The target is a PqqD family chaperone for lasso peptide biosynthesis, from Pseudomonas, and the sequence used may be just one domain of it. The binding site spans helices, short strands and neighbouring loops, and mixes hydrophobic side chains with glycines and acidic residues. The binder is a nanobody, numbered sequentially along its chain rather than by an antibody scheme.

Target sequence: MSEITLSTHLSRVPDLIATEMDGDLVMMSIEKGQYFGIGGIGSRVWTLLETPMSIADLARIILQEYEVDEVTCQADLLTFAQDLLDHGVVRAS

Starting nanobody: QVQLVESGGGLVQPGGSLRLSCVASGFTSNLYAMNWFRQAPGKEREFVAGVRWSDGSTYYADSVKGRFTVSRDDAKNTVYLQMNSLKPEDTGVYYCKRDDYYYGGNLWGQGTQVTVSS

This is the structural model for those sequences.
């Protein structure tokens, strides 16, 4: 698998079932039948991905909205993005 | 399922030391902080110290800075709180909390009693 970078674009995979539960988001892949939950900054990232977006642009928006330093935010987003990819809820381009 | 188990509390004289442990089972990512809070009788829980798991950075409340040290052992999924130069005002129930930044679902341990008394 190619390593993702800040210039990688993410988009939502179609055919996900998603339900909000107490401010958190729970998603299920119909093909895999597995649940995946996110909240906090992760929920905001998911909202932003209504339109395909680079990880750099996600980081820029998160830095404007949350008290986090740039280096930590970028590293955490790369880790989170890889987890979204591994769960099959986003795709990379 | 993640669960948090604290240990290491007890009775100690002023100026003494204790080391608290918090074992977390069920870790699936590193996008969280492990934080220690404490609560004295009749008071609100207050932040004591914490560590960001992704990069290991630590942070402390002013009241414990220089006396307490938080550390972690990744292999054992354990966070520690070394408490030195203990004072009667450090008395309380100490809680371990996992704060998930991206995944939601904050988690508290059941707490361990620390009593500093002569």
């Amino acid at each position: 698998m190619s390593e993702i970078t800040l210039s990688t674009h993410l988009s939502r995979v179609p055919d996900l079932i998603a339900t909000e539960m107490d401010g958190d988001l729970v998603m299920m892949s119909i093909e895999k039948g597995q649940y995946f939950g996110i909240g906090g900054i992760g929920s905001r990232v998911w909202t932003l991905l209504e339109t395909p977006m680079s990880i750099a642009d996600l980081a820029r928006i998160i830095l404007q909205e949350y008290e986090v330093d740039e280096v930590t935010c970028q590293a955490d987003l790369l880790t989170f993005a890889q987890d979204l990819l591994d769960h099959g809820v986003v795709r990379a381009s | 399922q993640v669960q948090l188990v604290e240990s290491g509390g007890g009775l100690v004289q002023p100026g003494g030391s204790l080391r608290l442990s918090c074992v977390a089972s069920g870790f699936t990512s590193n996008l969280y902080a492990m934080n220690w809070f404490r609560q004295a009788p009749g008071k609100e829980r207050e932040f004591v110290a914490g560590v960001r798991w992704s990069d290991g950075s630590t942070y402390y409340a002013d009241s414990v800075k220089g006396r307490f040290t938080v550390s972690r052992d990744d292999a054992k999924n354990t966070v520690y709180l070394q408490m030195n130069s203990l004072k009667p005002e450090d008395t309380g129930v100490y809680y371990c909390k996992r704060d998930d930044y991206y995944y939601g679902g904050n988690l508290w341990g059941q707490g361990t009693q620390v009593t500093v008394s002569s």

All structures and binding outcomes here are computed predictions, not measurements. Each mutant is made from the best design so far and compared with it.

The first mutant is Y102N, in the nanobody's CDR3. Y102 packs against target I41, G42, D76, L77 and F80, a largely hydrophobic pocket, and its backbone hydrogen-bonds to target G39. Following Y102N, the target is predicted to be bound less well than by the starting design. No reliable pose emerges, probably because a small polar amide cannot fill the space of an aromatic ring.

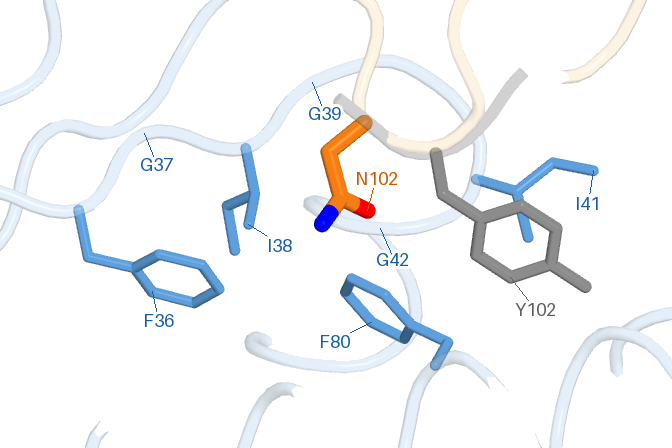
Y102N near target I41, G42 and F80, with the old side chain gray, the new one orange and target residues blue. In every panel, a dashed line is a polar contact in that particular model; the text goes by what most predictions agree on, which may be fewer bonds.

N106D adds a negative charge at a CDR3 position with no steady target contact. The model estimates that it leaves binding about the same. The aspartate makes no lasting contact either, and is not kept.

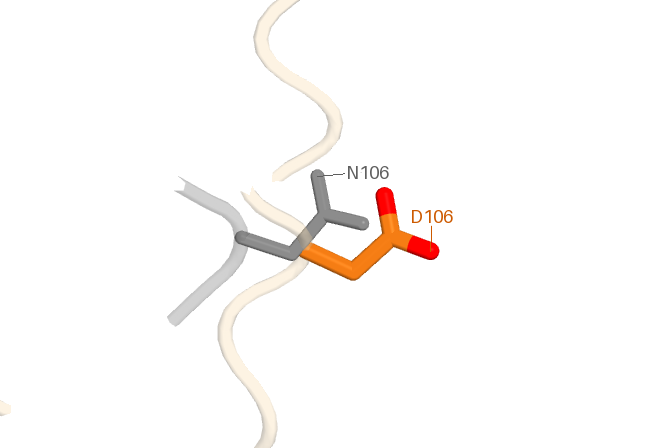
N106D, with no target residue close enough to be drawn.

Y102F/Y103K alters the pocket tyrosine and its neighbour Y103, which lies against target F36 and F80 and hydrogen-bonds to target D83. The mutant's predicted affinity decreases, and its placement is uncertain. Phenylalanine preserves the ring at 102, so losing the ring at 103 may be the larger cost, but the two are not separated.

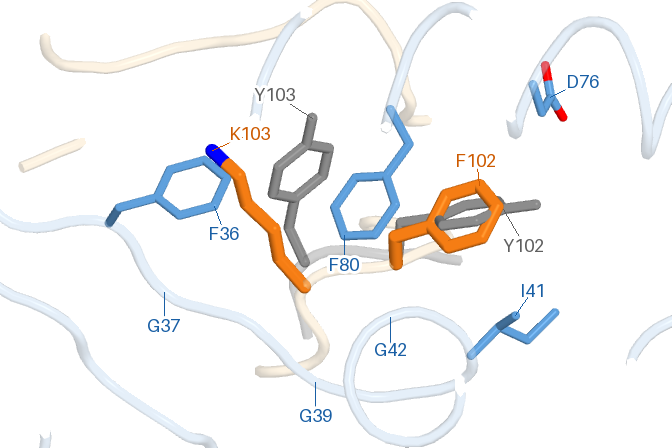
Y102F/Y103K near target F36, I41 and F80.

R52D/Y102T reverses the charge of CDR2 residue R52, which rests on target T72, and puts threonine in place of the pocket tyrosine. Modeling suggests that the binder loses affinity. There is no dependable pose. An underfilled pocket would explain this, although the share of R52D is unknown.

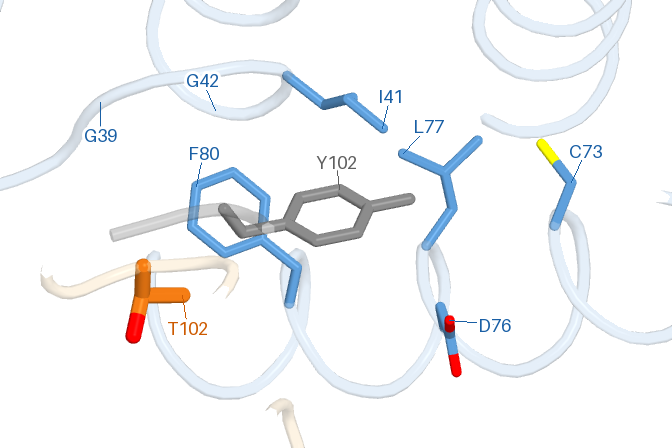
Y102T near target I41, L77 and F80.

Y102S/G104L shrinks the same tyrosine and enlarges G104, which only grazes target D24, I38 and G39. With these replacements, modeled binding appears diminished. The nanobody finds no clear position: serine probably leaves the pocket empty, and leucine may crowd the loop.

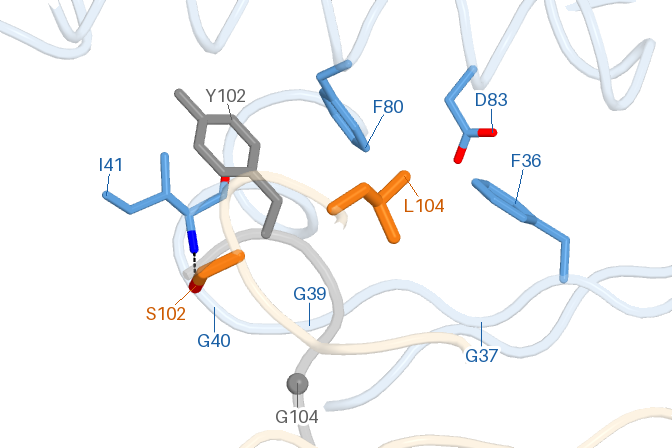
Y102S/G104L near target G39, I41 and F80.

D55F/Y102N combines the asparagine at the pocket with replacement of D55, a CDR2 residue that hydrogen-bonds to target T72. Introducing the pair decreases predicted affinity, again without a trustworthy pose. Y102N does this by itself, so all that can be said of D55F is that it offers no rescue.

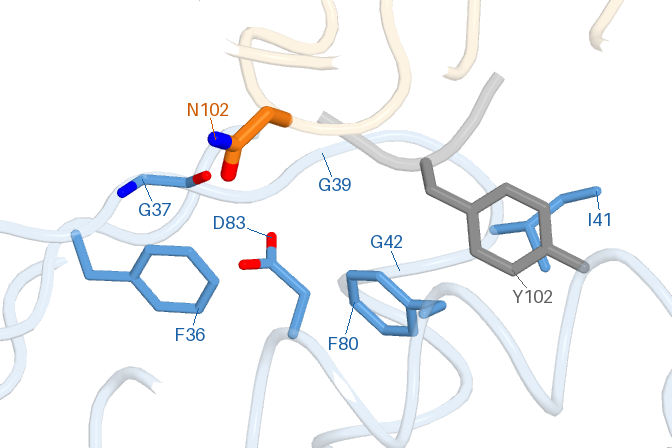
Y102N near target I41, G42 and F80.

A33L/S54Q/G105K touches every CDR. A33 has no steady contact, S54 hydrogen-bonds to target D76, and G105 brushes target D24. Following these replacements, the target is predicted to be bound better, and this becomes the best design so far. Q54 packs on and hydrogen-bonds to target T79, while L33 and K105 make no lasting contact. Binder Y101 gains packing and a hydrogen bond with target D76, and Y102 gains a backbone hydrogen bond with target G42. Glutamine's longer reach along the helix may help, but no single replacement can be credited.

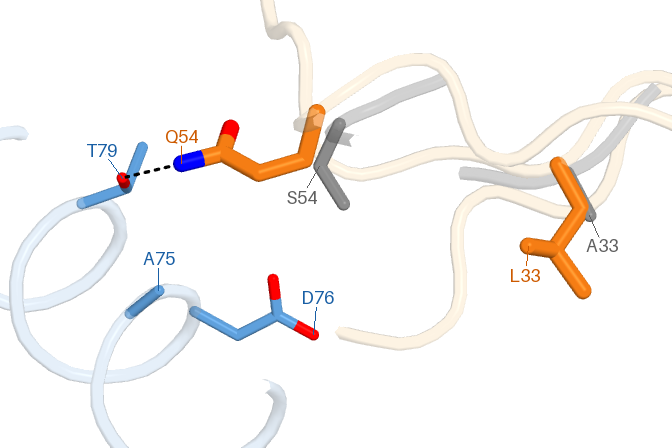
S54Q and A33L, with target A75, D76 and T79.

Q54S/Y102R/Y103F undoes the glutamine that contacts target T79 and changes the tyrosines at 102 and 103. Y102 fills the pocket, while Y103 covers target F36, I38 and F80 and hydrogen-bonds to target D83. The model estimates that binding is greatly diminished, and offers no credible pose. Burying arginine's charge among hydrophobic residues is a likely cost, and phenylalanine lacks the hydroxyl for target D83.

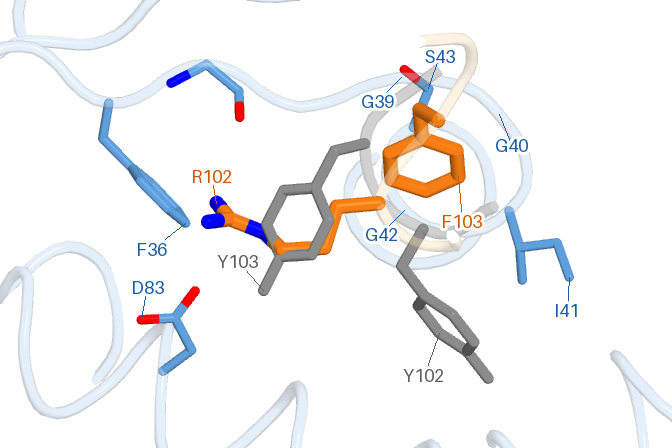
Y103F and Y102R near target F36, I41 and D83.

Y101F/G104S changes CDR3 on either side of those tyrosines. Y101 packs on and hydrogen-bonds to target D76, and its backbone bonds to target I41. The backbone of G104 bonds to target G39. The mutant's predicted affinity decreases. The pose shifts, with F101 taking the pocket from Y102 and S104 hydrogen-bonding to target G23, D24 and G40. Binder L33 reaches target V68, and D99 reaches target I41 and Y66. The pocket still holds a ring, and these contacts do not readily explain the loss.

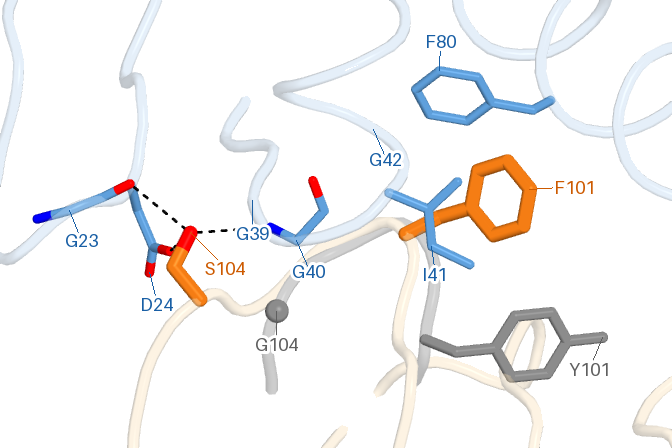
Y101F/G104S near target D24, I41 and F80.

R52D/Y103P replaces an arginine that now forms a salt bridge with target D76 as well as touching T72, and the tyrosine on the target's F36, I38, F80 and D83 patch. Modeling suggests that the binder gains affinity, making this the best design so far. The pose moves here too. P103 packs on target D24, G37 and I38, and Y102 leaves target I41. In CDR1, L33 meets target I41 and V68, and N35 hydrogen-bonds to the backbone of target E67. D52 still touches target T72 but sits near the like charge of D76, so the gain probably comes from the overall reseating rather than from this local chemistry.

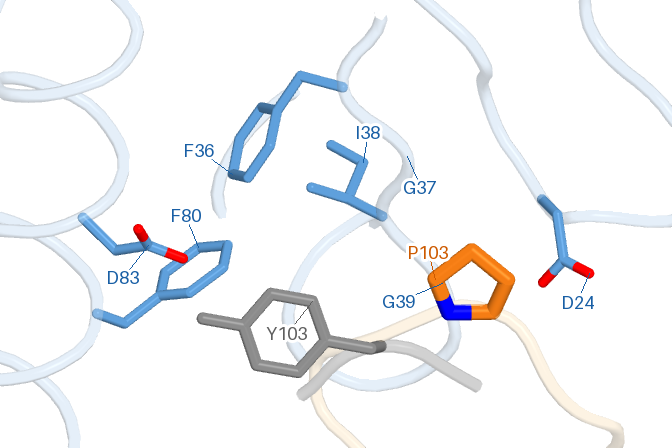
Y103P near target D24, G37 and I38.

P103V replaces that proline, which lies on target D24, G37 and I38. In its presence, modeled binding appears enhanced, and the valine is carried forward. V103 itself only skims the target, and L33 loses target I41. However, Y102 gains a backbone hydrogen bond with target G39, and K105 forms a salt bridge with target D22. Releasing proline's backbone constraint may let the neighbours settle. Relative to the start, CDR3 has slid by one residue: Y101 fills the pocket, and Y102 covers the patch once held by Y103.

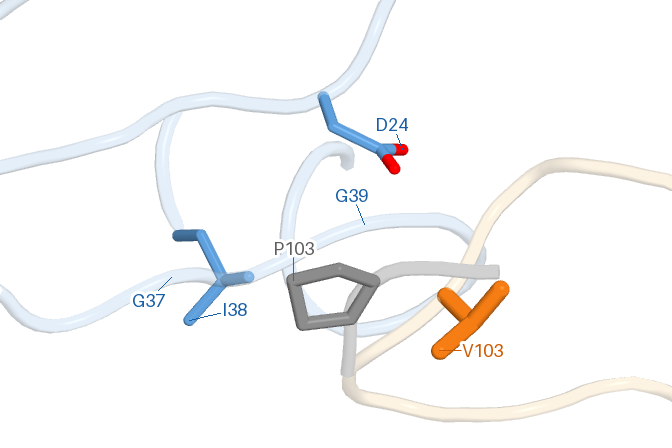
P103V near target D24, G37, I38 and G39.

N35R/Q54I/G104H changes three hydrogen-bonding residues: N35 bonds to the backbone of target E67, Q54 to target D76 and T79, and the G104 backbone to target D24. Introducing them sharply decreases predicted affinity, and leaves the pose unresolved. Arginine and histidine may be too bulky for their positions, but the cause is not isolated.

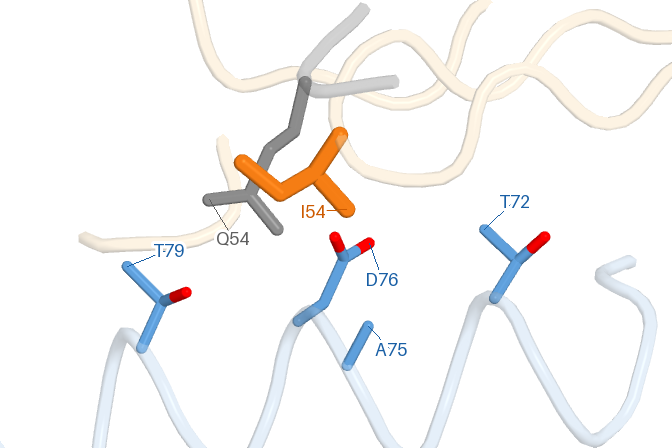
Q54I near target A75, D76 and T79.

D52R/S57E restores arginine in place of the aspartate near target T72 and D76, and adds an acid at CDR2 residue S57, which barely reaches target T72. Following these replacements, the target is predicted to be bound far less well. No convincing complex forms. Arginine suits target D76 in charge but may not fit the shifted pose, or the acidic surface may repel E57.

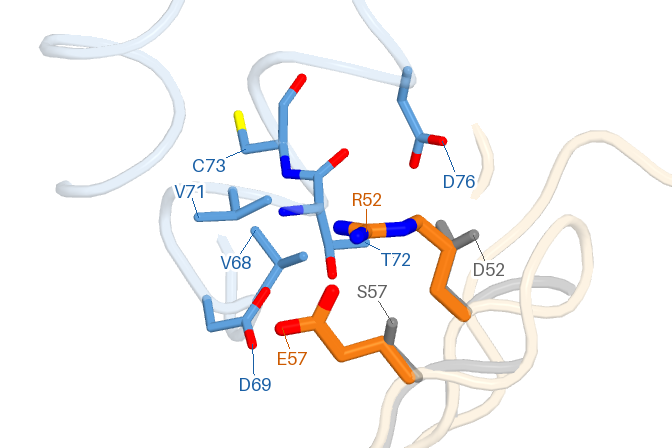
D52R/S57E near target D69, T72 and D76.

Q54M swaps the amide that hydrogen-bonds to target D76 and T79 for a nonpolar side chain of similar length. The model estimates that binding hardly changes. M54 packs along target A75, D76 and T79, which suggests that packing can stand in for the hydrogen bonds here. Q54 is retained.

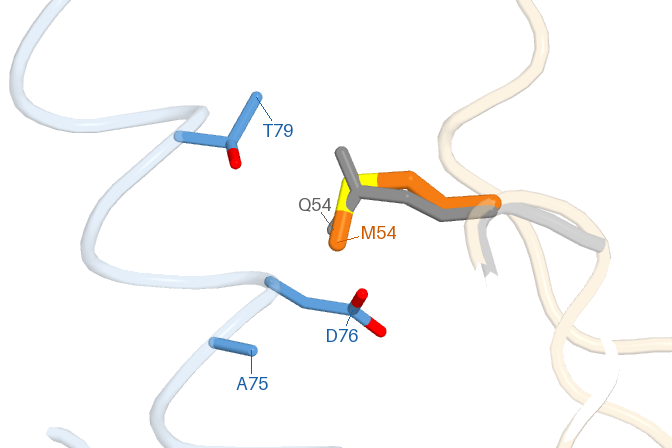
Q54M near target A75, D76 and T79.

K105G removes the lysine that lies against target D22 and pairs with its charge. The mutant's predicted affinity falls steeply, with no well-defined pose. Glycine was present here in the starting design, so the shifted arrangement seems to have come to depend on the salt bridge. Added loop flexibility could also contribute.

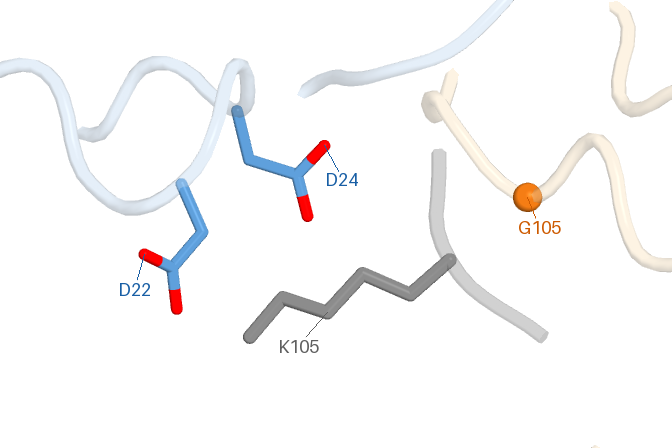
K105G near target D22 and D24.

D99L/D100I/G104Q alters both sides of CDR3. D99 packs on target I41 and Y66, while the backbones of D100 and G104 hydrogen-bond to target I41 and D24, respectively. Modeling suggests that the binder loses much of its affinity. It cannot be placed with confidence. Backbone bonds depend on loop shape, which any of these replacements could disturb.

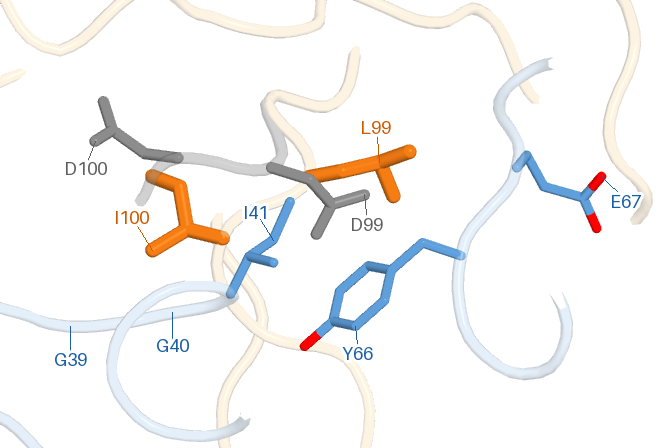
D99L and D100I near target I41, Y66 and E67.

Y102W enlarges the ring that now lies on target F36, I38 and F80, hydrogen-bonds to target D83 and has a backbone bond to target G39. With tryptophan, modeled binding appears strongly diminished, and the pose is uncertain. The larger ring may not fit, and it lacks the hydroxyl for target D83.

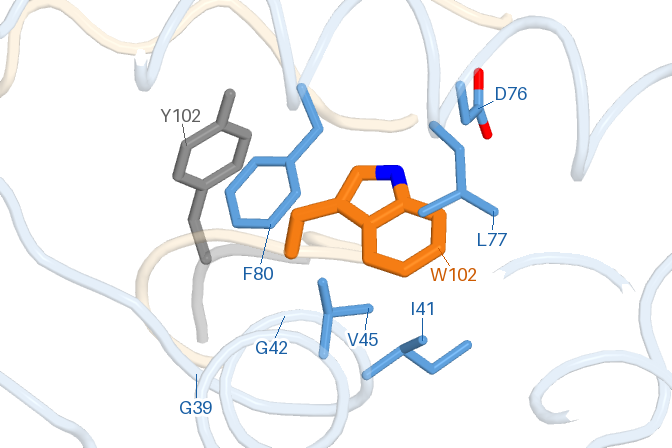
Y102W near target I41, L77 and F80.

L33F/D55F puts aromatic rings at L33, which packs on target V68, and at D55, now only lightly touching target T72. Introducing them greatly decreases predicted affinity, and no firm pose results. F33 may overfill the space beside target V68, though D55F could also be responsible.

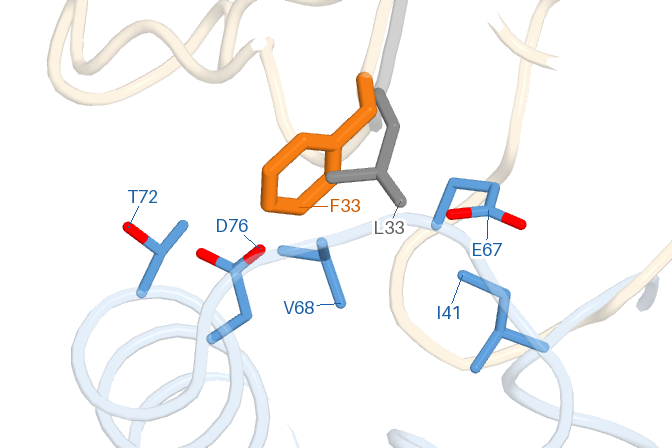
L33F near target I41, V68 and T72.

Y102H puts a smaller, more polar ring in place of the tyrosine spanning target F36, I38, F80 and D83. Following Y102H, the target is predicted to be bound far less well, without a reliable pose. Histidine probably covers less of the hydrophobic patch and falls short of target D83. Together with Y102W, this suggests that aromatic character alone is not enough.

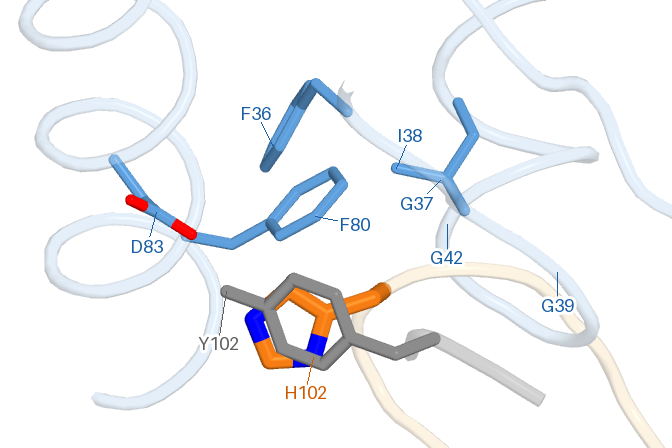
Y102H near target F36, I38, F80 and D83.

The best design overall carries A33L/R52D/S54Q/Y103V/G105K. It is predicted to bind far better than the starting nanobody, with a confidently modeled interface.

Final nanobody: QVQLVESGGGLVQPGGSLRLSCVASGFTSNLYLMNWFRQAPGKEREFVAGVDWQDGSTYYADSVKGRFTVSRDDAKNTVYLQMNSLKPEDTGVYYCKRDDYYVGKNLWGQGTQVTVSS

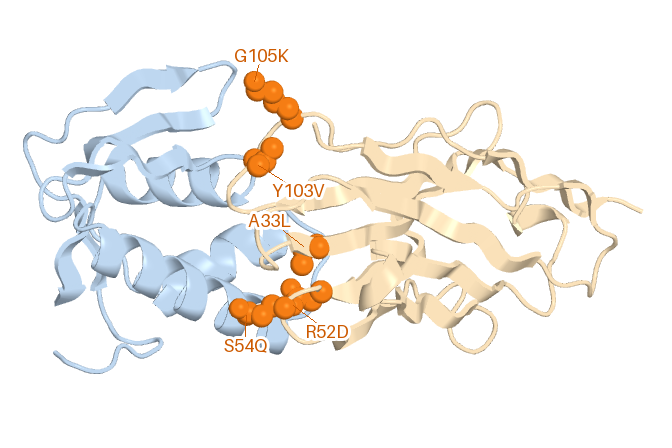
The final complex, with the target pale blue, the binder pale orange and side chains that differ from the start as orange spheres.

For this target, the predictions favor two adjacent aromatic residues in CDR3. One, Y101 in the final design, fills the pocket formed by target I41, G42, D76, L77 and F80. The other, Y102, is best kept as tyrosine, covering target F36, I38 and F80 while hydrogen-bonding to D83. The loop around them needs a shape that allows backbone hydrogen bonds to target D24, G39, I41 and G42. Valine is preferred to proline at binder position 103, and lysine at 105 supplies a positive charge for target D22.

Around this core, binder L31 packs on target D76, T79 and F80, and position 54 accepts either glutamine or methionine against the same helix. Binder L33 and Y59 meet target V68, while N35 and the framework residues F37 and F47 meet target E67.

The predictions argue against small polar or charged residues in the pocket, tryptophan or histidine on the neighbouring patch, and loss of the lysine. Larger side chains at binder position 104 also fare poorly, though they appear only alongside other replacements. Because the loop can slide, each replacement is best judged by the part of the target it faces in the current pose.